Biochemist: What are we starting from?

Structural biologist: An 82-residue helical minibinder against a flavodoxin domain-containing protein from Methanomicrobium. All structures and binding outcomes here are predictions from modeled complexes, not measurements.

Biochemist: The target sequence is: MTKKVLVAYATRYGSTKDIADKIAQILTEDGYDADSKNILDITQTDEYGAVIAGSAIQMGKWLPEAKDFMQTFKSHLNRVPLFVFSCGITLNKPDENVIRKAYFSTDEIKQYVSPKETGLFAGKLDTSLLSDSDKDLVVLAKPECGDFRDYDEVKKWVLKIESEYLR

The starting binder is: SEERKRNLKLYKLIFKFLKEKKKFDDSELIDFAFYLIDVFSNQGVKRTEKTIEKALFEFLGDNPEVRKEYEEFMKEEEKKEQ

Co-folded model of the target and the binder:
């Protein structure tokens, strides 16, 4: 019987959603029943035998709704295998300080739950769809534009989870 | 537009403040930029000098010392333009 897996995500700009959707796609191709859901749309977790939860990083922390999700559903999340990932534009070309901050982005949720694995993934920055006012802010911050997402890295992470925890 | 030009002038001063007085590195400036984009474009808050400064203080952790530091910086920058 295929284990049902929830891939829950919190996003501001879509990169985390795209990674969560890719994770669910890989799991489905490998024979698992996987749902990719925005955390704000999740009202129960009882049907899932494993959970992967991801959040964009803002100010070095997970988004508030992602933290609220972990607290709200901690009873079930502590009864099943839990894996977490963080995604951020600052991970596109990280130095040691950026990587260290990203690892600490999950510190708050570890008060409620004990993830088995933690992933860090780069994001995508495409300014062509931003309004002129948003572009003004991007120009001042001077982030590196481009798609830095490494879906081979995501796949390796998911395959590790499958082999070590889901079989 | 005149609103965009006014807001851009304010953004430039705020980013200078963050870099020079708060010692923000590049990743922190990127975080701030996308925080503002979330506030104004995703949450739909109207962009005004008041809402931009409110977002700044919320981002920094609002307290009297932070506000005083910002106000002193803005006065110093205003003198340079005269």
């Amino acid at each position: 019987m295929t284990k049902k897996v929830l891939v829950a995500y919190a996003t501001r700009y879509g990169s985390t959603k795209d990674i969560a959707d890719k994770i669910a796609q890989i799991l489905t191709e490998d024979g698992y029943d996987a749902d990719s859901k925005n955390i704000l749309d999740i009202t129960q977790t009882d049907e899932y035998g494993a959970v992967i939860a991801g959040s964009a990083i803002q100010m070095g922390k997970w988004l508030p709704e992602a933290k609220d999700f972990m607290q709200t559903f901690k009873s079930h999340l502590n009864r099943v295998p839990l894996f977490v990932f963080s995604c951020g534009i600052t991970l596109n070309k990280p130095d040691e300080n950026v990587i260290r901050k990203a690892y600490f982005s999950t510190d708050e949720i570890k008060q409620y739950v004990s993830p088995k694995e933690t992933g860090l993934f780069a994001g995508k920055l495409d300014t062509s769809l931003l309004s002129d006012s948003d572009k003004d802010l991007v120009v001042l911050a001077k982030p590196e534009c481009g798609d830095f997402r490494d879906y081979d890295e995501v796949k390796k992470w998911v395959l590790k989870i499958e082999s070590e925890y889901l079989r | 537009s005149e609103e965009r030009k006014r807001n851009l002038k304010l953004y430039k001063l705020i980013f200078k403040f963050l870099k020079e007085k708060k010692k923000f590195d590049d990743s922190e400036l990127i975080d701030f930029a996308f925080y503002l984009i979330d506030v104004f474009s995703n949450q739909g808050v109207k962009r005004t000098e008041k809402t931009i400064e409110k977002a700044l203080f919320e981002f920094l952790g609002d307290n009297p010392e932070v506000r005083k530091e910002y106000e002193e910086f803005m006065k110093e920058e205003e003198k340079k333009e005269q």

How does it sit?

Structural biologist: Binder helix 2 makes most of the contact. Its F34 lies against target Y13, I89 and L125, while D38 forms a salt bridge with target R12. Helix 1 lays L8, Y11, K12 and F15 along the target helix spanning D136 to A141. The binder's loop residue R47 pairs with target D134, and F59 in helix 3 touches target M59.

Biochemist: What happens with A33W and S41L together?

Structural biologist: A large predicted loss. In the parent sequence, these helix 2 residues meet the target closely: A33 touches L137, and S41 hydrogen-bonds to D134. The mutant cannot be placed reliably, so its contacts are unknown. Tryptophan may be too bulky and leucine cannot make that hydrogen bond, but neither swap is isolated.

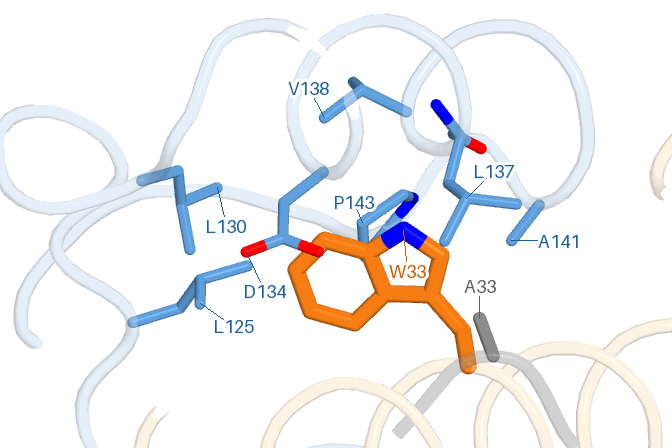
A33W near target D134, L137 and V138, with the old side chain gray, the new one orange and target residues blue. Here and below, any dashes link polar atoms that lie close in one sampled model; the text counts only contacts that most of the models share.

Biochemist: And Y11W, in helix 1?

Structural biologist: It is predicted to be neutral. Either ring rests against target L137. Binder Y35 picks up target M59, while F15 and I37 lose L137, so the larger ring seems to redistribute the packing without improving it. Y11 stays.

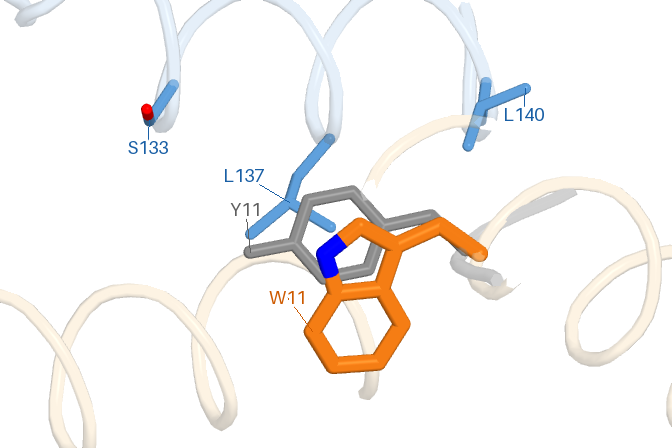
Y11W beside target S133, L137 and L140.

Biochemist: What about L8M with F15M, on the same helix?

Structural biologist: The mutant ranks about level with the parent sequence. M8 keeps target D136 and adds L140, whereas M15 retains only L140 of the ring's former partners, giving up L137 and A141. These changes may offset each other. Neither swap is kept.

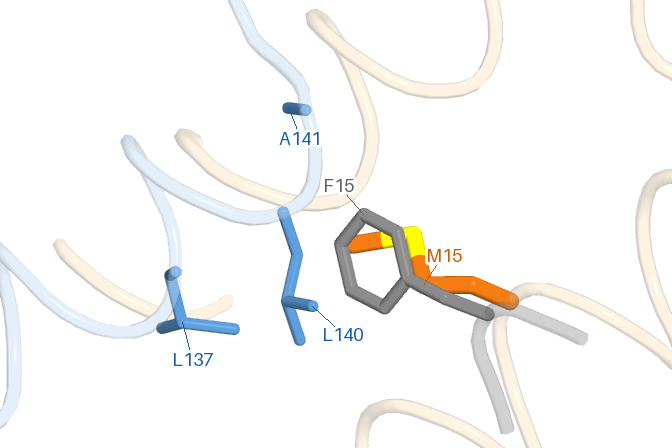
F15M with target L137, L140 and A141.

Biochemist: How does L8E fare?

Structural biologist: Predicted binding is essentially unchanged. Glutamate touches target D136 as leucine does, but brings like charges together. That costs nothing evident, perhaps because water can screen them here. L8 remains.

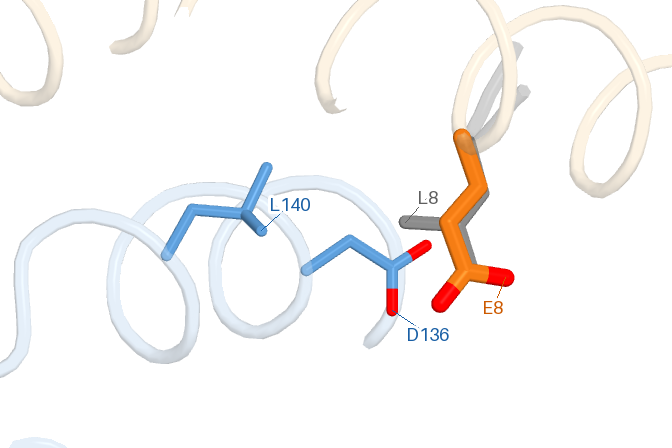
L8E near target D136 and L140.

Biochemist: And N42Q, in helix 2?

Structural biologist: It makes no real difference to the ranking. Asparagine only grazes target R12 and Y13, and the longer glutamine settles against Y13. That peripheral contact apparently adds little, and the parent sequence stands.

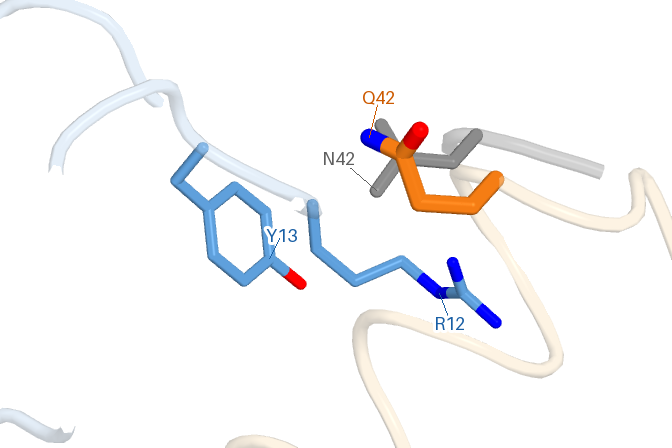
N42Q beside target R12 and Y13.

Biochemist: What comes of L8I plus I37M?

Structural biologist: Neither a predicted gain nor a loss, so both are left behind. I8 still meets target D136. In helix 2, M37 extends beyond target D134 and L137 to Y13, L130 and V138, but binder F34 loses a backbone hydrogen bond with Y13. Wider contact need not mean a better fit.

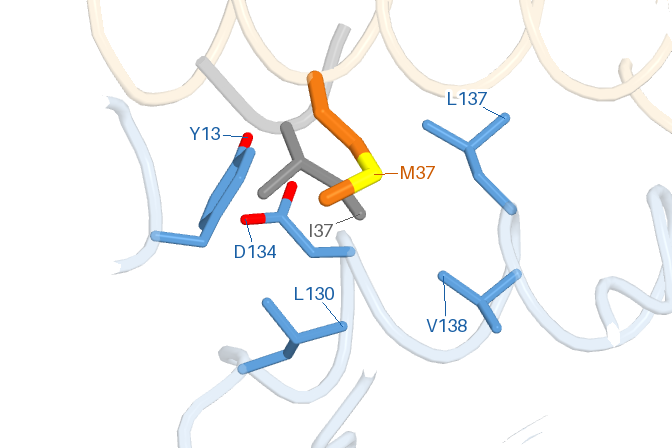
I37M among target Y13, L130, D134, L137 and V138.

Biochemist: How about F15Y with D31A?

Structural biologist: The pair is predicted to be neutral and is not retained. The new hydroxyl of Y15 hydrogen-bonds to the backbone of target L137, while alanine at 31 in helix 2 gives up the aspartate's contact with target M59. One effect could mask the other, though this mutant cannot show that.

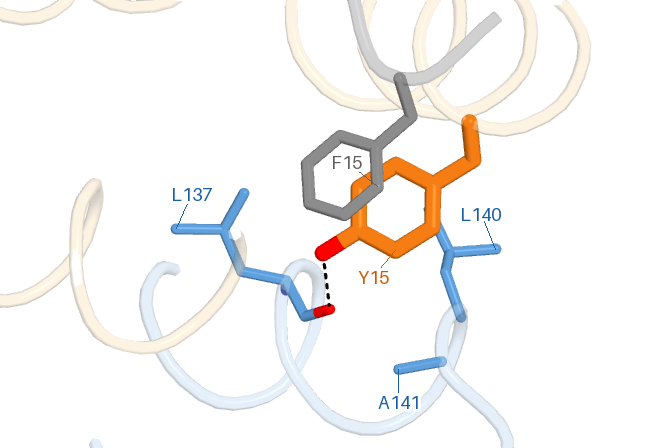
F15Y alongside target L137, L140 and A141.

Biochemist: And F24L with I37V?

Structural biologist: This mutant ranks higher and becomes the parent sequence. Loop position 24 has no lasting target contact either way. V37 keeps target D134 and L137 and adds Y13, while binder F34 gains V138 but loses its hydrogen bond with Y13. The smaller valine may let helix 2 settle better, although L24 could be acting through the binder's fold.

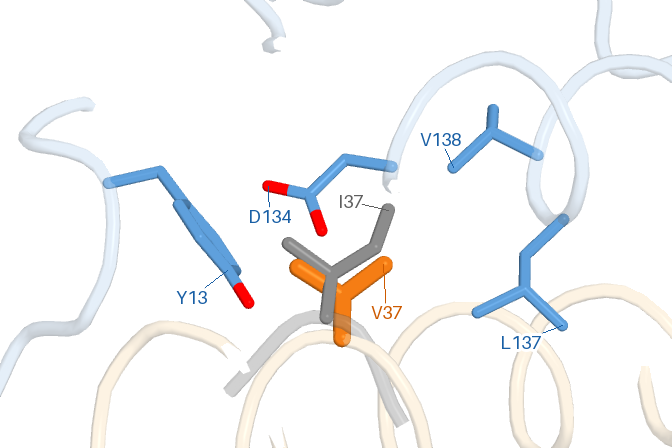
I37V with target Y13, D134, L137 and V138.

Biochemist: What does F59L do in helix 3?

Structural biologist: Predicted binding is stronger, and the swap carries forward. Leucine touches target M59 just as phenylalanine does, but its neighbors shift. Binder F32 now reaches M59, and D31 hydrogen-bonds to the M59 backbone and contacts target T90. Removing the ring plausibly makes room for that approach, even though binder D25 loses its salt bridge with target K101.

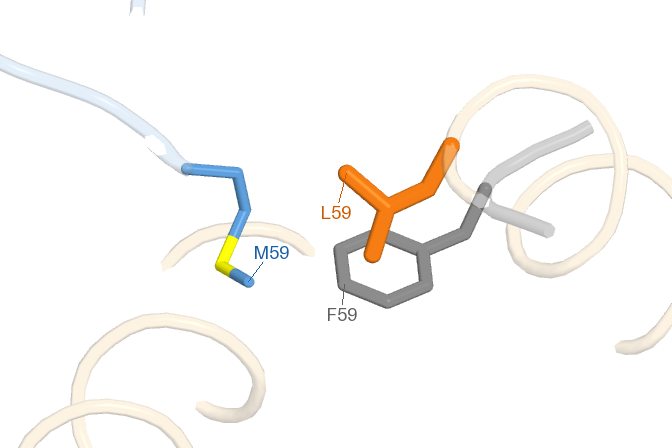
Binder swap F59L next to target M59.

Biochemist: What about D31Y?

Structural biologist: It is a far poorer predicted binder, so D31 stays. Tyrosine contacts target I57, M59 and T90 and hydrogen-bonds to T90, but forfeits the bond to the M59 backbone. A large ring probably suits this site much less well than a short carboxylate that can accept a backbone hydrogen bond.

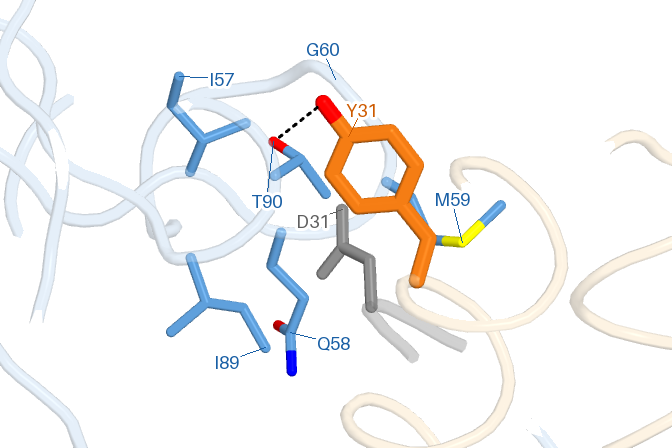
D31Y among target I57, M59, G60 and T90.

Biochemist: And F34L combined with R47V?

Structural biologist: That ranks lower, and the parent sequence is unchanged. L34 gains a backbone hydrogen bond with target Y13 but keeps only I89 of the ring's packing partners, losing Y13, L125 and V138. V47 abandons both target S133 and the salt bridge to D134. Either swap could be responsible.

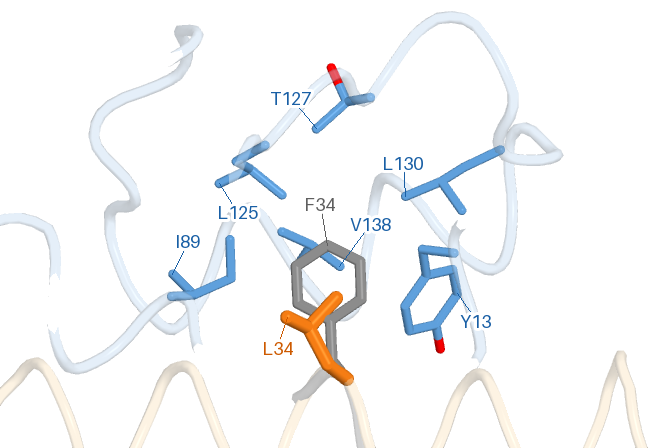
F34L near target Y13, I89, L125 and V138.

Biochemist: What about F15Y alone?

Structural biologist: It is predicted to be beneficial and joins the parent sequence. The ring still covers target L140 and A141, and its hydroxyl bonds to the L137 backbone, probably anchoring it. Binder R47 also gains a bond to the target S133 backbone, though R4 lets go of target D132. The earlier neutral result might reflect D31A, but that parent sequence differed too.

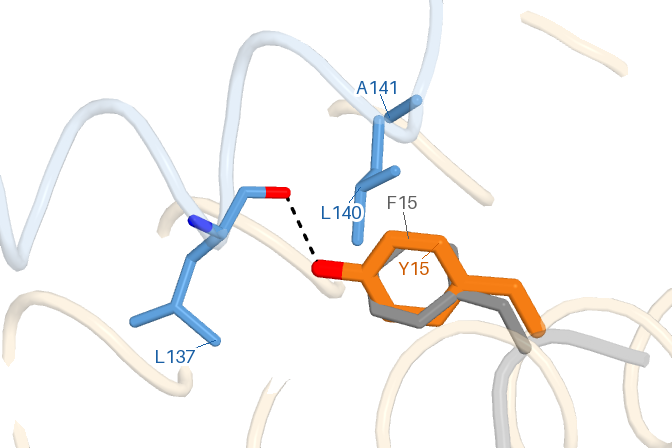
F15Y against target L137, L140 and A141.

Biochemist: How do S27E and D38Q fare, both in helix 2?

Structural biologist: Predicted binding is much weaker, and neither is adopted. Position 27 touches target T90 either way. D38 has a salt bridge with target R12 and a hydrogen bond to Q58, whereas neutral Q38 manages only a hydrogen bond to R12. Losing the charge pair is a plausible cause, but binder E28 also loses its bridge to target K101, and S27E may share the blame.

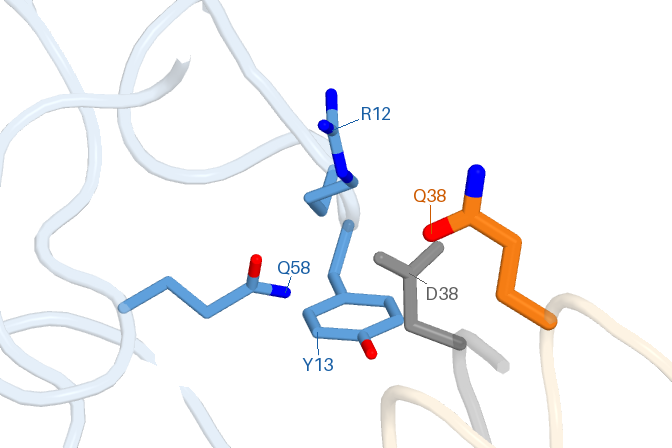
D38Q with target R12, Y13 and Q58.

Biochemist: And F40R, further along that helix?

Structural biologist: A predicted loss, so F40 remains. Phenylalanine merely brushes target L137, while arginine makes a salt bridge with D134. However, binder L8 and Y11 lose target L140, and D31 loses its packing against M59. The ring may support the binder's own structure, and a new charge partner may offer little when binder R47 already serves D134.

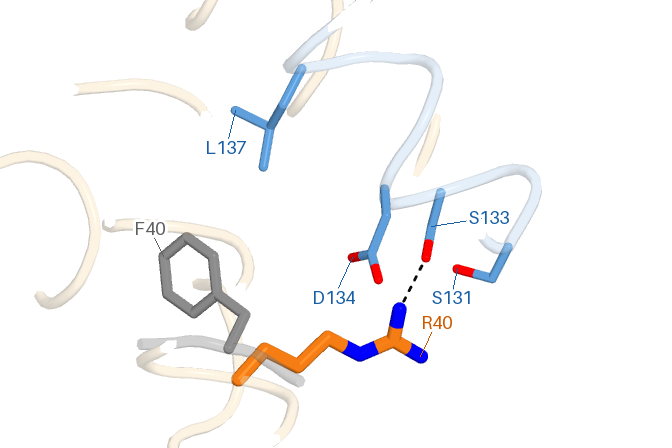
F40R near target S131, S133, D134 and L137.

Biochemist: What about L36F, also in helix 2?

Structural biologist: It ranks far lower, and leucine is retained. Both side chains touch target L137. Elsewhere, Y11 loses target L140, L29 loses A141 and R47 loses its bond to the S133 backbone, while R4 regains D132. The ring may crowd this region, though the contacts don't fully explain so large a drop.

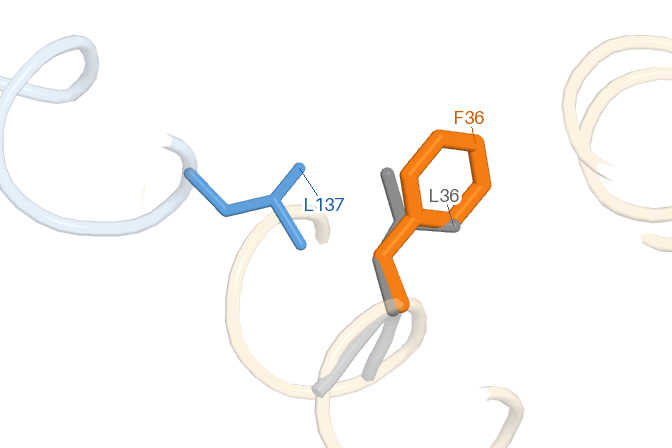
L36F beside target L137.

Biochemist: And F34L with L59V?

Structural biologist: This is a better predicted binder, and both swaps enter the parent sequence. L34 gives up target L130 and V138 but keeps Y13, I89 and L125, adding a backbone hydrogen bond with Y13. V59 still touches target M59. Smaller side chains may seat helix 2 better, though neither swap can take the credit alone. Leucine is evidently acceptable at 34 here, which casts suspicion on R47V in the earlier pairing.

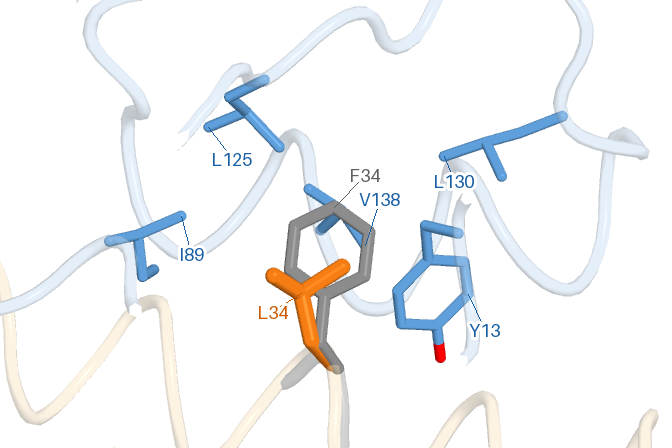
F34L among target Y13, I89, L125, L130 and V138.

Biochemist: What happens with K12S and D31S?

Structural biologist: Together they are predicted to be deleterious and are dropped. S12 hardly reaches target L140, which the long lysine chain lies against. S31 loses the bond to the target M59 backbone and only skims M59, I89 and T90. Both serines look too short, but their effects cannot be separated.

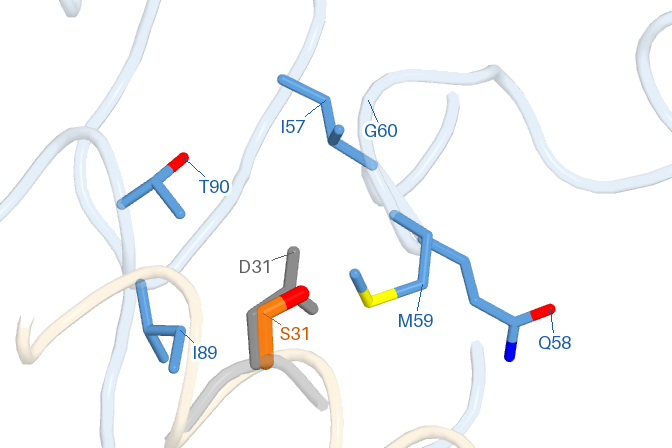
D31S near target M59, G60, I89 and T90.

Biochemist: And Y35S, in helix 2?

Structural biologist: Predicted binding weakens, so Y35 stays. Its ring rests on target Q58 and M59, which serine scarcely reaches. Binder D38 also loses its hydrogen bond to Q58, and S41 its bond to D134. Helix 1 gains some contact, but the tyrosine seems to steady helix 2 on the target.

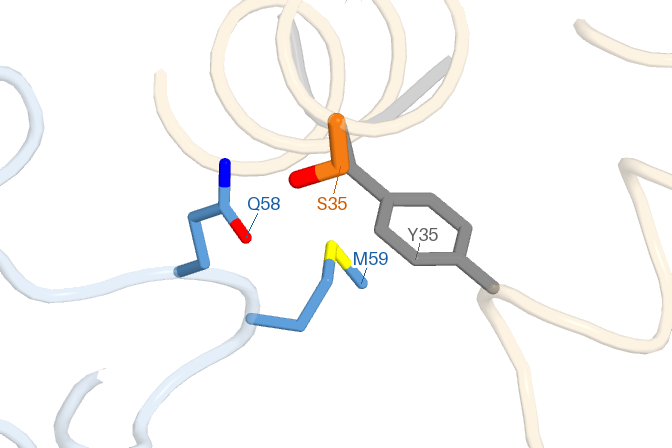
Y35S beside target Q58 and M59.

Biochemist: Which design comes out best overall?

Structural biologist: The one carrying F15Y, F24L, F34L, I37V and F59V, the last reached by way of leucine. It ranks far higher than the start, with a confidently predicted interface.

Its sequence is: SEERKRNLKLYKLIYKFLKEKKKLDDSELIDFALYLVDVFSNQGVKRTEKTIEKALFEVLGDNPEVRKEYEEFMKEEEKKEQ

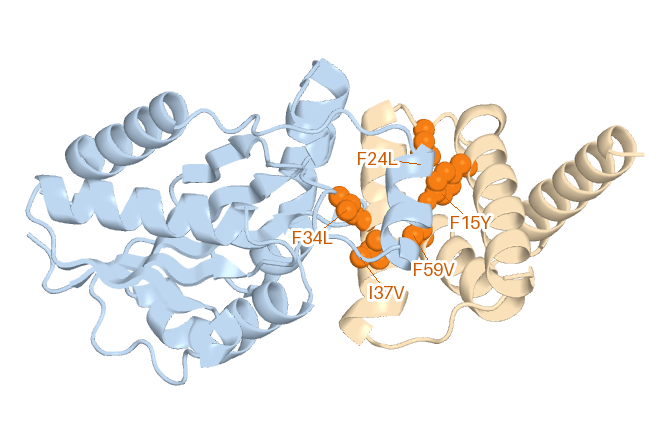
The whole final complex, with the target pale blue, the binder pale orange and side chains that differ from the start as orange spheres.

Biochemist: So what does this target want from a binder?

Structural biologist: The predictions favor a helix 2 with modestly sized hydrophobic side chains: A33, L34, L36 and V37 against the surface formed by target Y13, I89, L125, L137 and V138. Binder position 59 likewise does well with a compact aliphatic residue beside target M59. Tyrosine suits position 35, over target Q58 and M59, and position 15, where it covers L140 and A141 and bonds to the L137 backbone.

Around that packing, the favored design has D31 bonding to the target M59 backbone, D38 pairing with R12, and S41 and R47 engaging D134. Much of the support for these polar residues comes from double mutants, so their individual worth is less certain. Positions 8, 11 and 42 tolerate the swaps tried.

The predictions argue against aromatic bulk at 31 or 36, arginine at 40, serine at 35 and, more tentatively, tryptophan at 33. They favor a close fit that preserves the existing polar partners over simply adding contacts.